# Substitutions in a nanobody against a helical *Escherichia coli* protein

The target was the TcdB toxin N-terminal helical domain-containing protein of *E. coli*, or possibly one domain of it: MSPKDKKLIKILKDEIRTYISLPEKNSRKGIESLKNQASILEKLRADVSPVVQDNISEIISSLHSEYKSLKVEIDKKFM

The starting binder was a nanobody (VHH) of 112 residues: EVQLVESGGGLVQAGGSLRLSCVASGITLSIAFMAWYRQPPGNERDWVATIFRRSTTYADSVKGRFTVSRDNAKNTLYLQMNSLEPEDTATYYCWDLFNDIWGQGTLVTVSS

Folding the sequences together gives this model.
Amino acid sequence: MSPKDKKLIKILKDEIRTYISLPEKNSRKGIESLKNQASILEKLRADVSPVVQDNISEIISSLHSEYKSLKVEIDKKFM
Amino acid sequence: EVQLVESGGGLVQAGGSLRLSCVASGITLSIAFMAWYRQPPGNERDWVATIFRRSTTYADSVKGRFTVSRDNAKNTLYLQMNSLEPEDTATYYCWDLFNDIWGQGTLVTVSS
């Protein structure tokens, strides 16, 4: 695993810890955290095996669905 | 100091069930990228399932029969295996992608 990948993994772990510690995940900070996690995973995907690439792609899709759901919840709260 | 220890393997008849455990130390499973792999006798390791955050994915050969989960309080990863077939006979390993660490494996033998 490359030094670049190790740095990306550290940033990803920190982003996940930040997300877990949020008082409300259905917030702008929650959405931004999920987007950041997906972005880091996209960078890591280039350096892993094909089977792990497929796994990462499904996880990115799940993250996109998750923050889109949170956005709908936030929009309803402010209507 | 990251360690993964698998257990729960054994001999089971076709159609039976087993639950494998992977106890982790030195990492926090709730933020880890974890997978189960298996190595049939005389073959290479094959991917079985992946879990990261709330997302799980499975190899086609085990979909609907195997479920990966974790208990964050016990820092333990599980693989529930149902409707076992002789082709599931293998040594099962848990893997931590971020640290590139493998457990030592637990043997599952499925007899017909």
């Amino acid at each position: 695993m490359s030094p670049k990948d190790k740095k990306l993994i550290k940033i990803l772990k920190d982003e996940i810890r930040t997300y877990i510690s949020l008082p409300e995940k259905n917030s702008r900070k929650g959405i931004e955290s999920l987007k950041n996690q997906a972005s880091i995973l996209e960078k890591l995907r280039a350096d892993v095996s094909p089977v792990v690439q497929d796994n990462i792609s499904e996880i990115i899709s799940s993250l996109h669905s998750e923050y889109k759901s949170l956005k709908v919840e936030i929009d309803k709260k402010f209507m | 100091e990251v360690q993964l220890v698998e257990s729960g393997g054994g001999l089971v008849q076709a159609g039976g069930s087993l639950r494998l455990s992977c106890v982790a130390s030195g990492i926090t499973l709730s933020i880890a990228f974890m997978a189960w792999y298996r190595q049939p006798p005389g073959n290479e390791r094959d991917w079985v399932a992946t879990i990261f955050r709330r997302s799980t994915t499975y190899a086609d050969s085990v979909k609907g029969r195997f479920t990966v989960s974790r208990d964050n309080a016990k820092n333990t990863l599980y693989l529930q295996m149902n409707s076992l077939e002789p082709e599931d006979t293998a040594t099962y390993y848990c893997w931590d992608l971020f640290n590139d660490i493998w457990g030592q494996g637990t043997l599952v033998t499925v007899s017909s």

The site was a helical surface, with the target's I9, L12, I16, L41, V51, V52, I56, I59 and L63 lying among its polar K13, R17, Q37, N55, E58 and E66. The nanobody met it with all three CDRs and the framework residue W47. Numbering runs sequentially along each chain and follows no antibody scheme. All structures and binding outcomes here were computed, and none was measured.

## Trial 1: I31V

Binding after I31V was predicted to be essentially unchanged, and the starting design was kept. In CDR1, the binder's I31 lay against the target's K13, I16 and R17. Valine, one carbon shorter but still branched and nonpolar, reached the same residues.

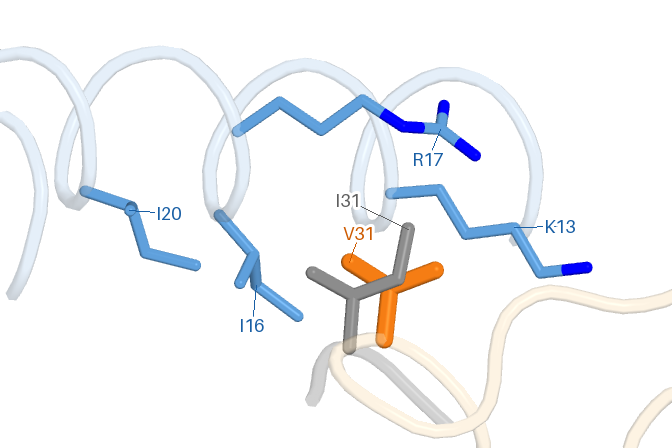
I31V beside target K13, I16 and R17, with the old side chain gray, the new one orange and target residues blue. These views use one predicted model apiece and draw its polar contacts as dashes; the description keeps to bonds found in a majority of the models.

## Trial 2: I31R

With I31R, binding was expected to decrease relative to the starting design. Arginine gave up the isoleucine's contacts, touched the target's I20 instead and brought its positive charge close to the target's R17. Repulsion probably added to the cost of the lost packing.

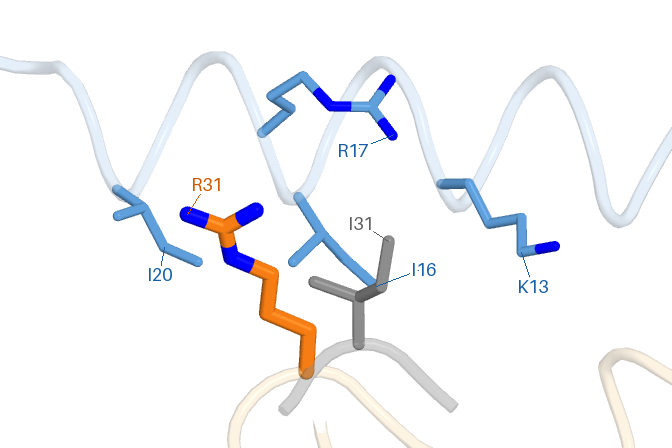
I31R with target K13, I16, R17 and I20.

## Trial 3: R53K

Predicted engagement of the target waned with R53K. The CDR2 arginine had hydrogen-bonded to the target's Q37, touched L63 and formed a salt bridge with E66. Lysine keeps the charge but lacks the broad guanidinium group. That may have mattered, but the variant could not be placed reliably enough to tell.

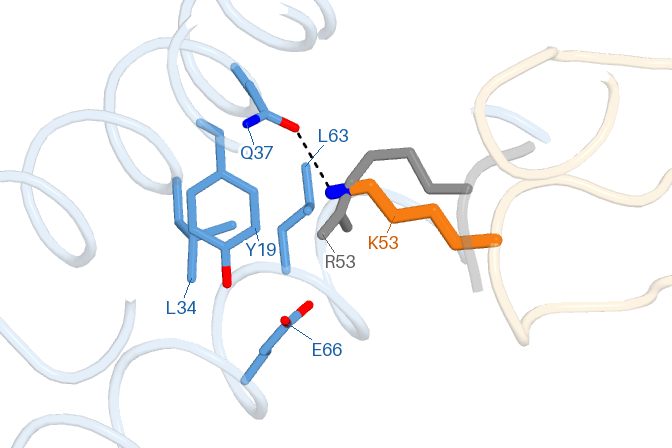
R53K with target Q37, L63 and E66.

## Trial 4: I31T

The model indicated that I31T weakened the interface. Threonine retained the target's I16 but lost K13 and R17, and the binder's hydrogen bonds from R53 to target Q37 and from T57 to target N55 disappeared. Since threonine is nearly the shape of the tolerated valine, its hydroxyl was the likely problem.

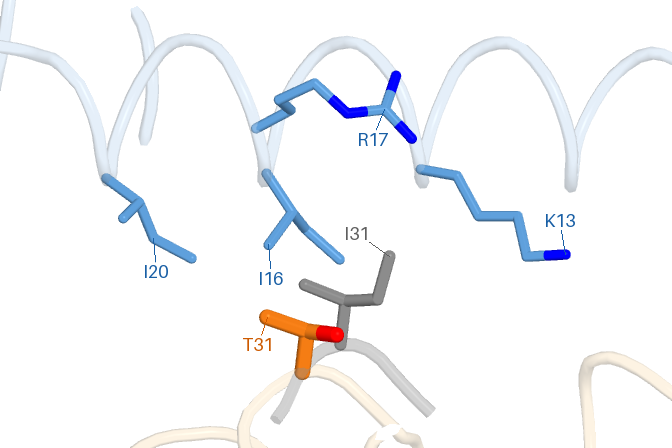
I31T with target K13, I16 and R17.

## Trial 5: S55I

The S55I binder was predicted to bind about as avidly as the starting design, which stayed in place. In CDR2, serine had touched only the target's I59, whereas isoleucine also reached S62 and L63. The gain may have been offset elsewhere, as the binder's W47 left target V51 and its T57 lost the hydrogen bond to target N55.

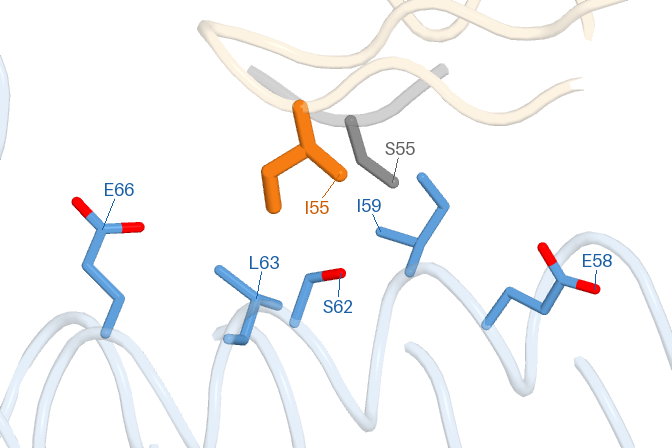
S55I with target I59, S62 and L63.

## Trial 6: T50R

Computed binding was reduced after T50R. The CDR2 threonine had rested against the target's N55 and hydrogen-bonded to it. Arginine did both and extended to E58, but the binder's W47 came away from target V51 and N55, and its F33 from target I56. The long side chain seems to have disturbed its aromatic neighbors.

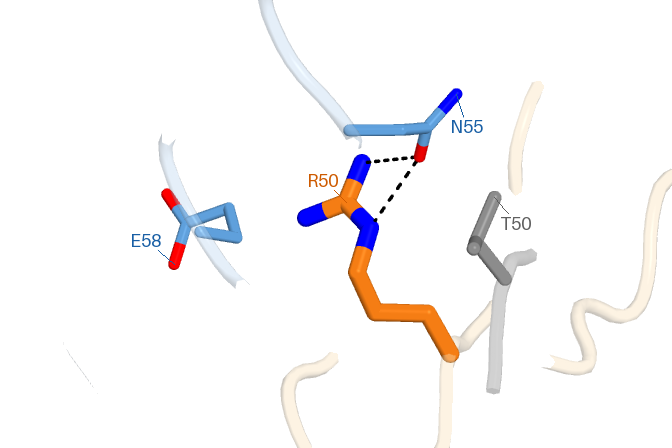
T50R with target N55 and E58.

## Trial 7: I31Q

I31Q was expected to lower binding relative to the starting design. Glutamine touched the target's I20 in place of K13, I16 and R17, and the hydrogen bonds from the binder's R53 and T57 were lost. Even without a charge, a polar end appeared ill suited to this spot.

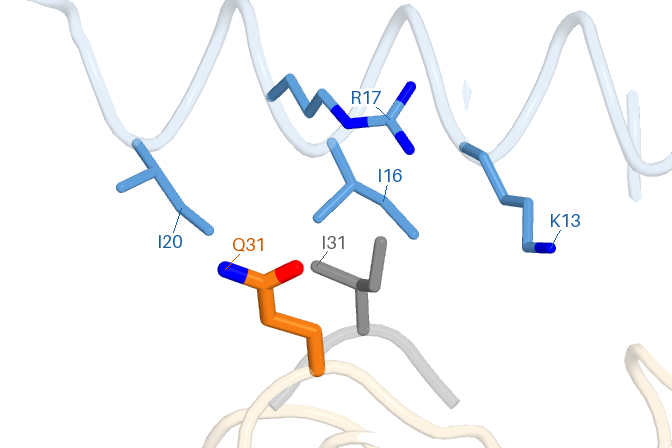
I31Q with target K13, I16, R17 and I20.

## Trial 8: F33L

The F33L variant engaged the target less well in the prediction. The CDR1 phenylalanine had spanned the target's I56 and I59, and leucine reached only I59. The binder's W47 gained a hydrogen bond to target N55, while its R53 and T57 lost theirs. Hydrophobicity without the breadth of the ring was apparently insufficient.

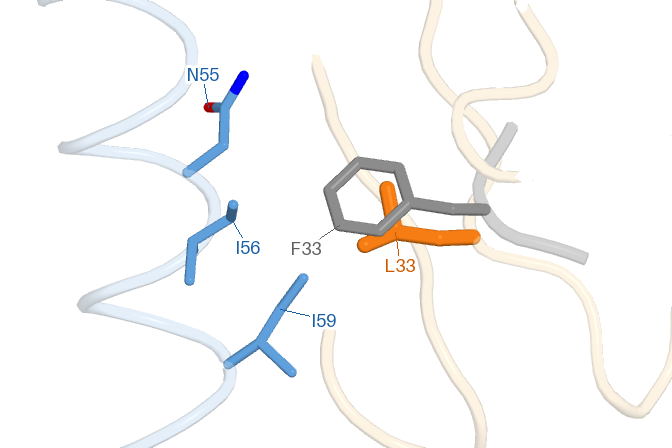
F33L with target N55, I56 and I59.

## Trial 9: I31D

According to the model, I31D greatly weakened the interface. An acid might seem a natural partner for the target's K13 and R17, but no dependable pose emerged. The other substitutions here suggest that the binder's residue 31 relied on target I16 and the aliphatic stems of those basic residues, a poor setting for a carboxylate.

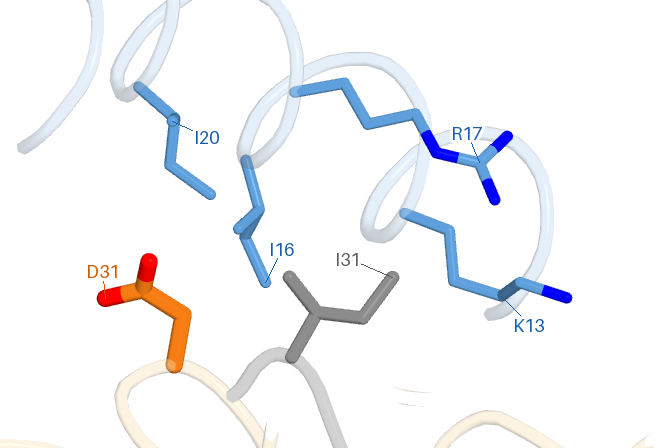
I31D with target K13, I16 and R17.

## Trial 10: F33H

The F33H binder was predicted to bind far less avidly than the starting design. Its placement was too uncertain for contacts to be read. Histidine is aromatic, but smaller and much more polar than phenylalanine, and presumably made a poor cover for the target's I56 and I59.

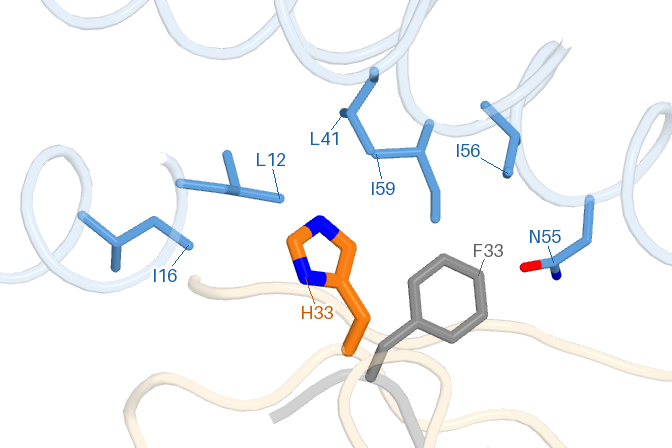
F33H with target I56 and I59.

## Trial 11: T50L

Binding after T50L was computed to be weaker. Leucine stayed against the target's N55 and added I59, but could not hydrogen-bond. The missing bond may have contributed, although arginine had kept it and also fared worse, so the fit of the small threonine probably mattered too.

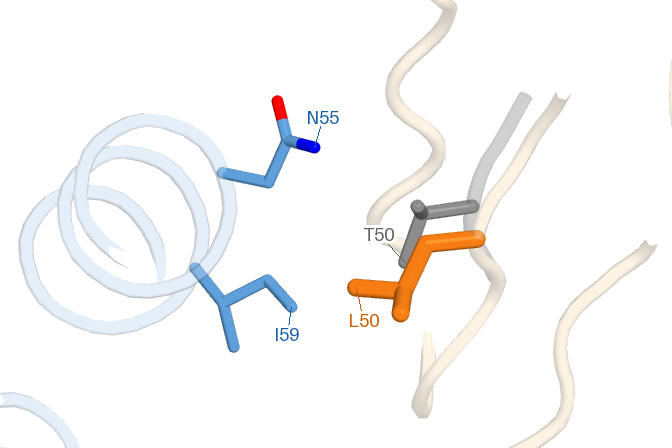
T50L with target N55 and I59.

## Trial 12: S55F

With S55F, binding was expected to increase, and this variant became the best design so far. Where serine had touched only the target's I59, phenylalanine lay across I59, S62 and L63. The binder's R53 gained contact with target Y19 and lost its salt bridge to E66. Isoleucine had reached the same residues without benefit, so the contacts alone do not explain the gain; a broad, flat ring may cover this helix better.

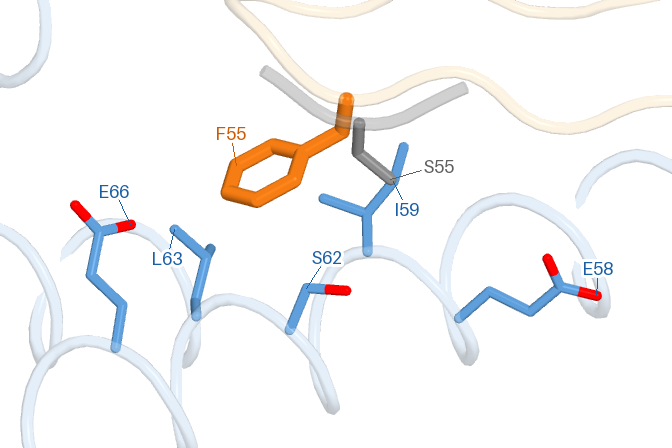
S55F with target I59, S62 and L63.

## Trial 13: F52Y

Predicted engagement fell when F52Y was added to the S55F design. The CDR2 phenylalanine had sat against the target's I16 and I59. Tyrosine kept these, added L41 and L63 and hydrogen-bonded to Q37, but the binder's F55 lost target I59 and its L97 lost target V52. Accommodating the hydroxyl may have cost more in neighboring packing than the new bond returned.

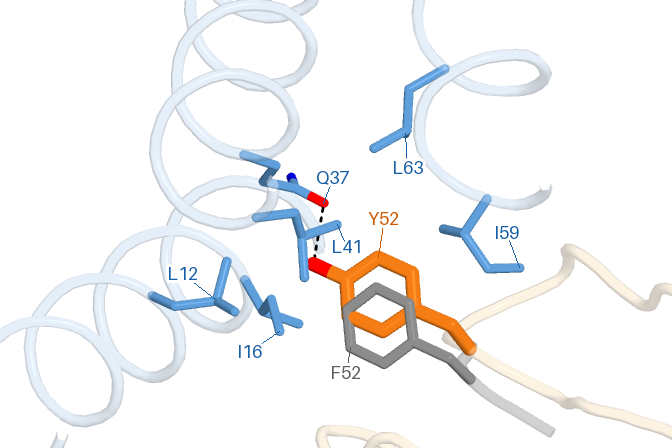
F52Y with target I16, Q37, L41, I59 and L63.

## Trial 14: T50N

The model had T50N weakening the interface relative to the best design so far. Asparagine preserved both the contact and the hydrogen bond with the target's N55, and the only loss was between the binder's F98 and target K13. This hardly explains the result, though it again suggests that the hydrogen bond was not all that threonine offered.

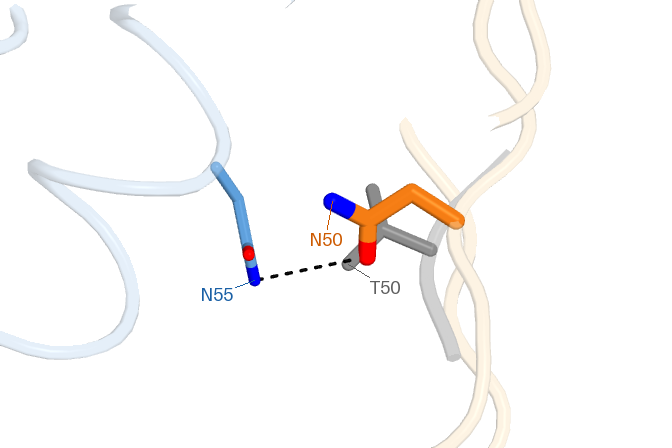
T50N with target N55.

## Trial 15: F98I

The F98I binder was expected to bind much less avidly than the best design so far. In CDR3, phenylalanine had stretched across the target's I9, L12 and K13. With isoleucine, the complex could not be modelled with confidence. A shorter, β-branched side chain probably could not cover the same stretch of helix.

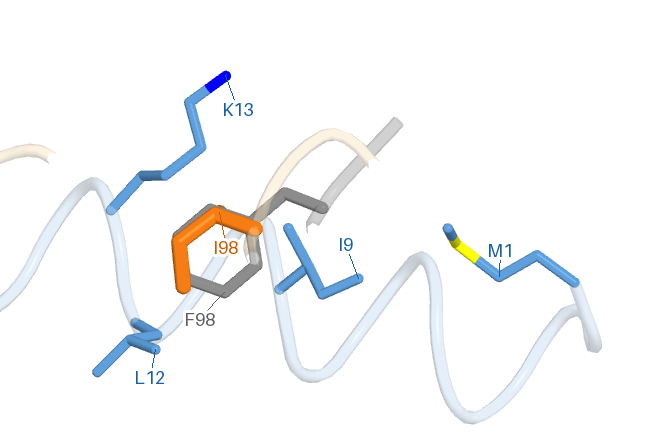
F98I with target I9, L12 and K13.

## Trial 16: I31T

Predicted binding was sharply reduced after I31T, this time made in the S55F design. Threonine again lost the target's K13 and R17, lying against I16 and I20. The binder's F55 also came off target I59, and its W47 off target V51. The preference for a nonpolar residue 31 thus appeared to hold in both backgrounds.

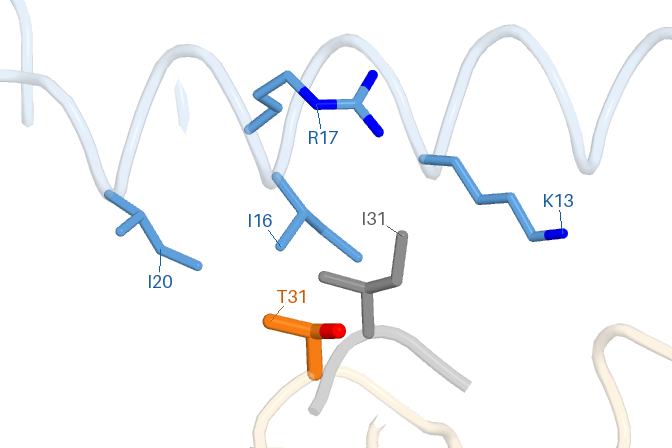
I31T with target K13, I16, R17 and I20.

## Trial 17: T57F

With T57F, binding was expected to rise greatly, and the variant carrying S55F+T57F became the best design so far. In the S55F design, this CDR2 threonine had touched only the target's E58. Phenylalanine lay against N55, E58 and I59, plausibly extending the nonpolar cover that the binder's F55 gave the same helix. The binder's F33 also gained target V52, while its R53 exchanged target Y19 for I20 and lost the hydrogen bond to Q37.

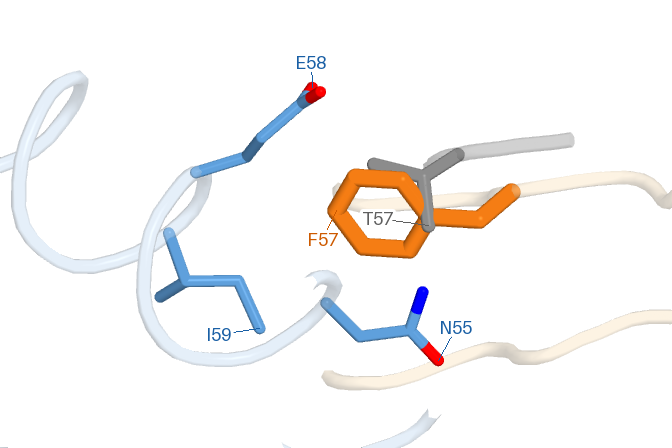
T57F with target N55, E58 and I59.

## Trial 18: F98L

Computed engagement dropped steeply when F98L was made in the S55F+T57F design. Leucine held on to the target's I9 but lost L12 and K13, and restoring the hydrogen bond from the binder's R53 to target Q37 did not compensate. As with isoleucine, an aliphatic side chain seemed unable to match the reach of the ring.

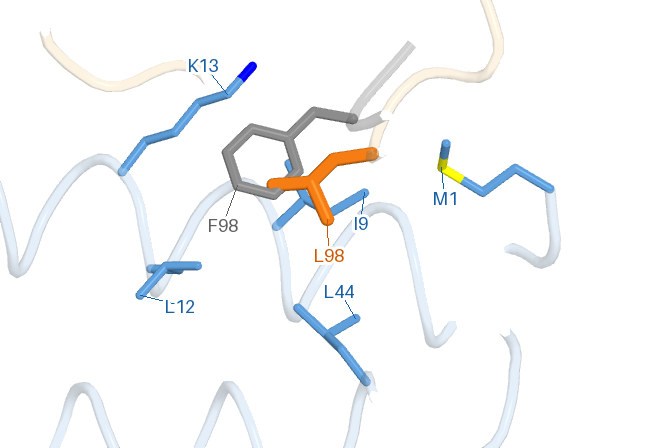
F98L with target I9, L12 and K13.

## The resulting design

The best design overall carried S55F+T57F. It was predicted to bind far better than the starting nanobody, and its interface was modelled with confidence.

Its sequence was: EVQLVESGGGLVQAGGSLRLSCVASGITLSIAFMAWYRQPPGNERDWVATIFRRFTFYADSVKGRFTVSRDNAKNTLYLQMNSLEPEDTATYYCWDLFNDIWGQGTLVTVSS

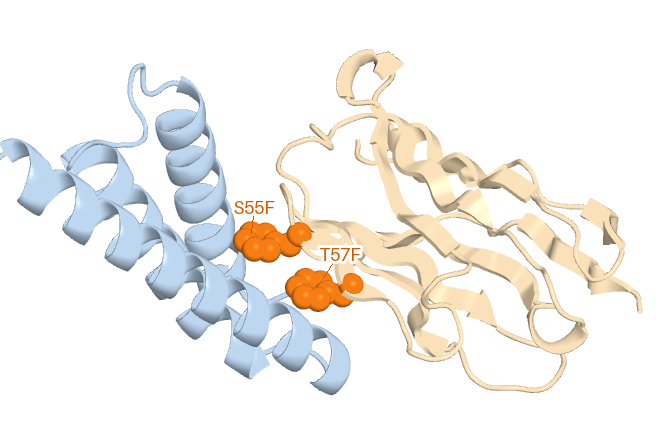
The whole final complex, with the target pale blue, the binder pale orange and the side chains changed by S55F+T57F as orange spheres.

## What this target wants from a binder

The predictions favored broad nonpolar cover of the target's helices. Phenylalanines at binder positions 33, 52, 55 and 57 converged on the target's I59, and between them also reached its I16, V52, N55, I56, E58, S62 and L63. The binder's F98 covered target I9, L12 and K13. Position 31 called for a branched nonpolar residue, isoleucine or valine, against target K13, I16 and R17.

Among the polar positions, threonine was preferred at binder position 50, where it hydrogen-bonded to target N55. Arginine was preferred to lysine at 53, although it finished against target I16 and I20 without its original polar bonds. The binder's R54 paired with target E66, and its W47 and W95 touched target V51 and V52 respectively, but none of the three was varied.

The predictions argued against polar or charged residues at binder position 31, smaller replacements for the rings at 33 and 98, an added hydroxyl at 52 and larger side chains at 50. A new hydrogen bond or a wider set of contacts did not by itself improve predicted binding. The gains came from replacing small polar CDR2 residues with aromatic rings beside the target's I59.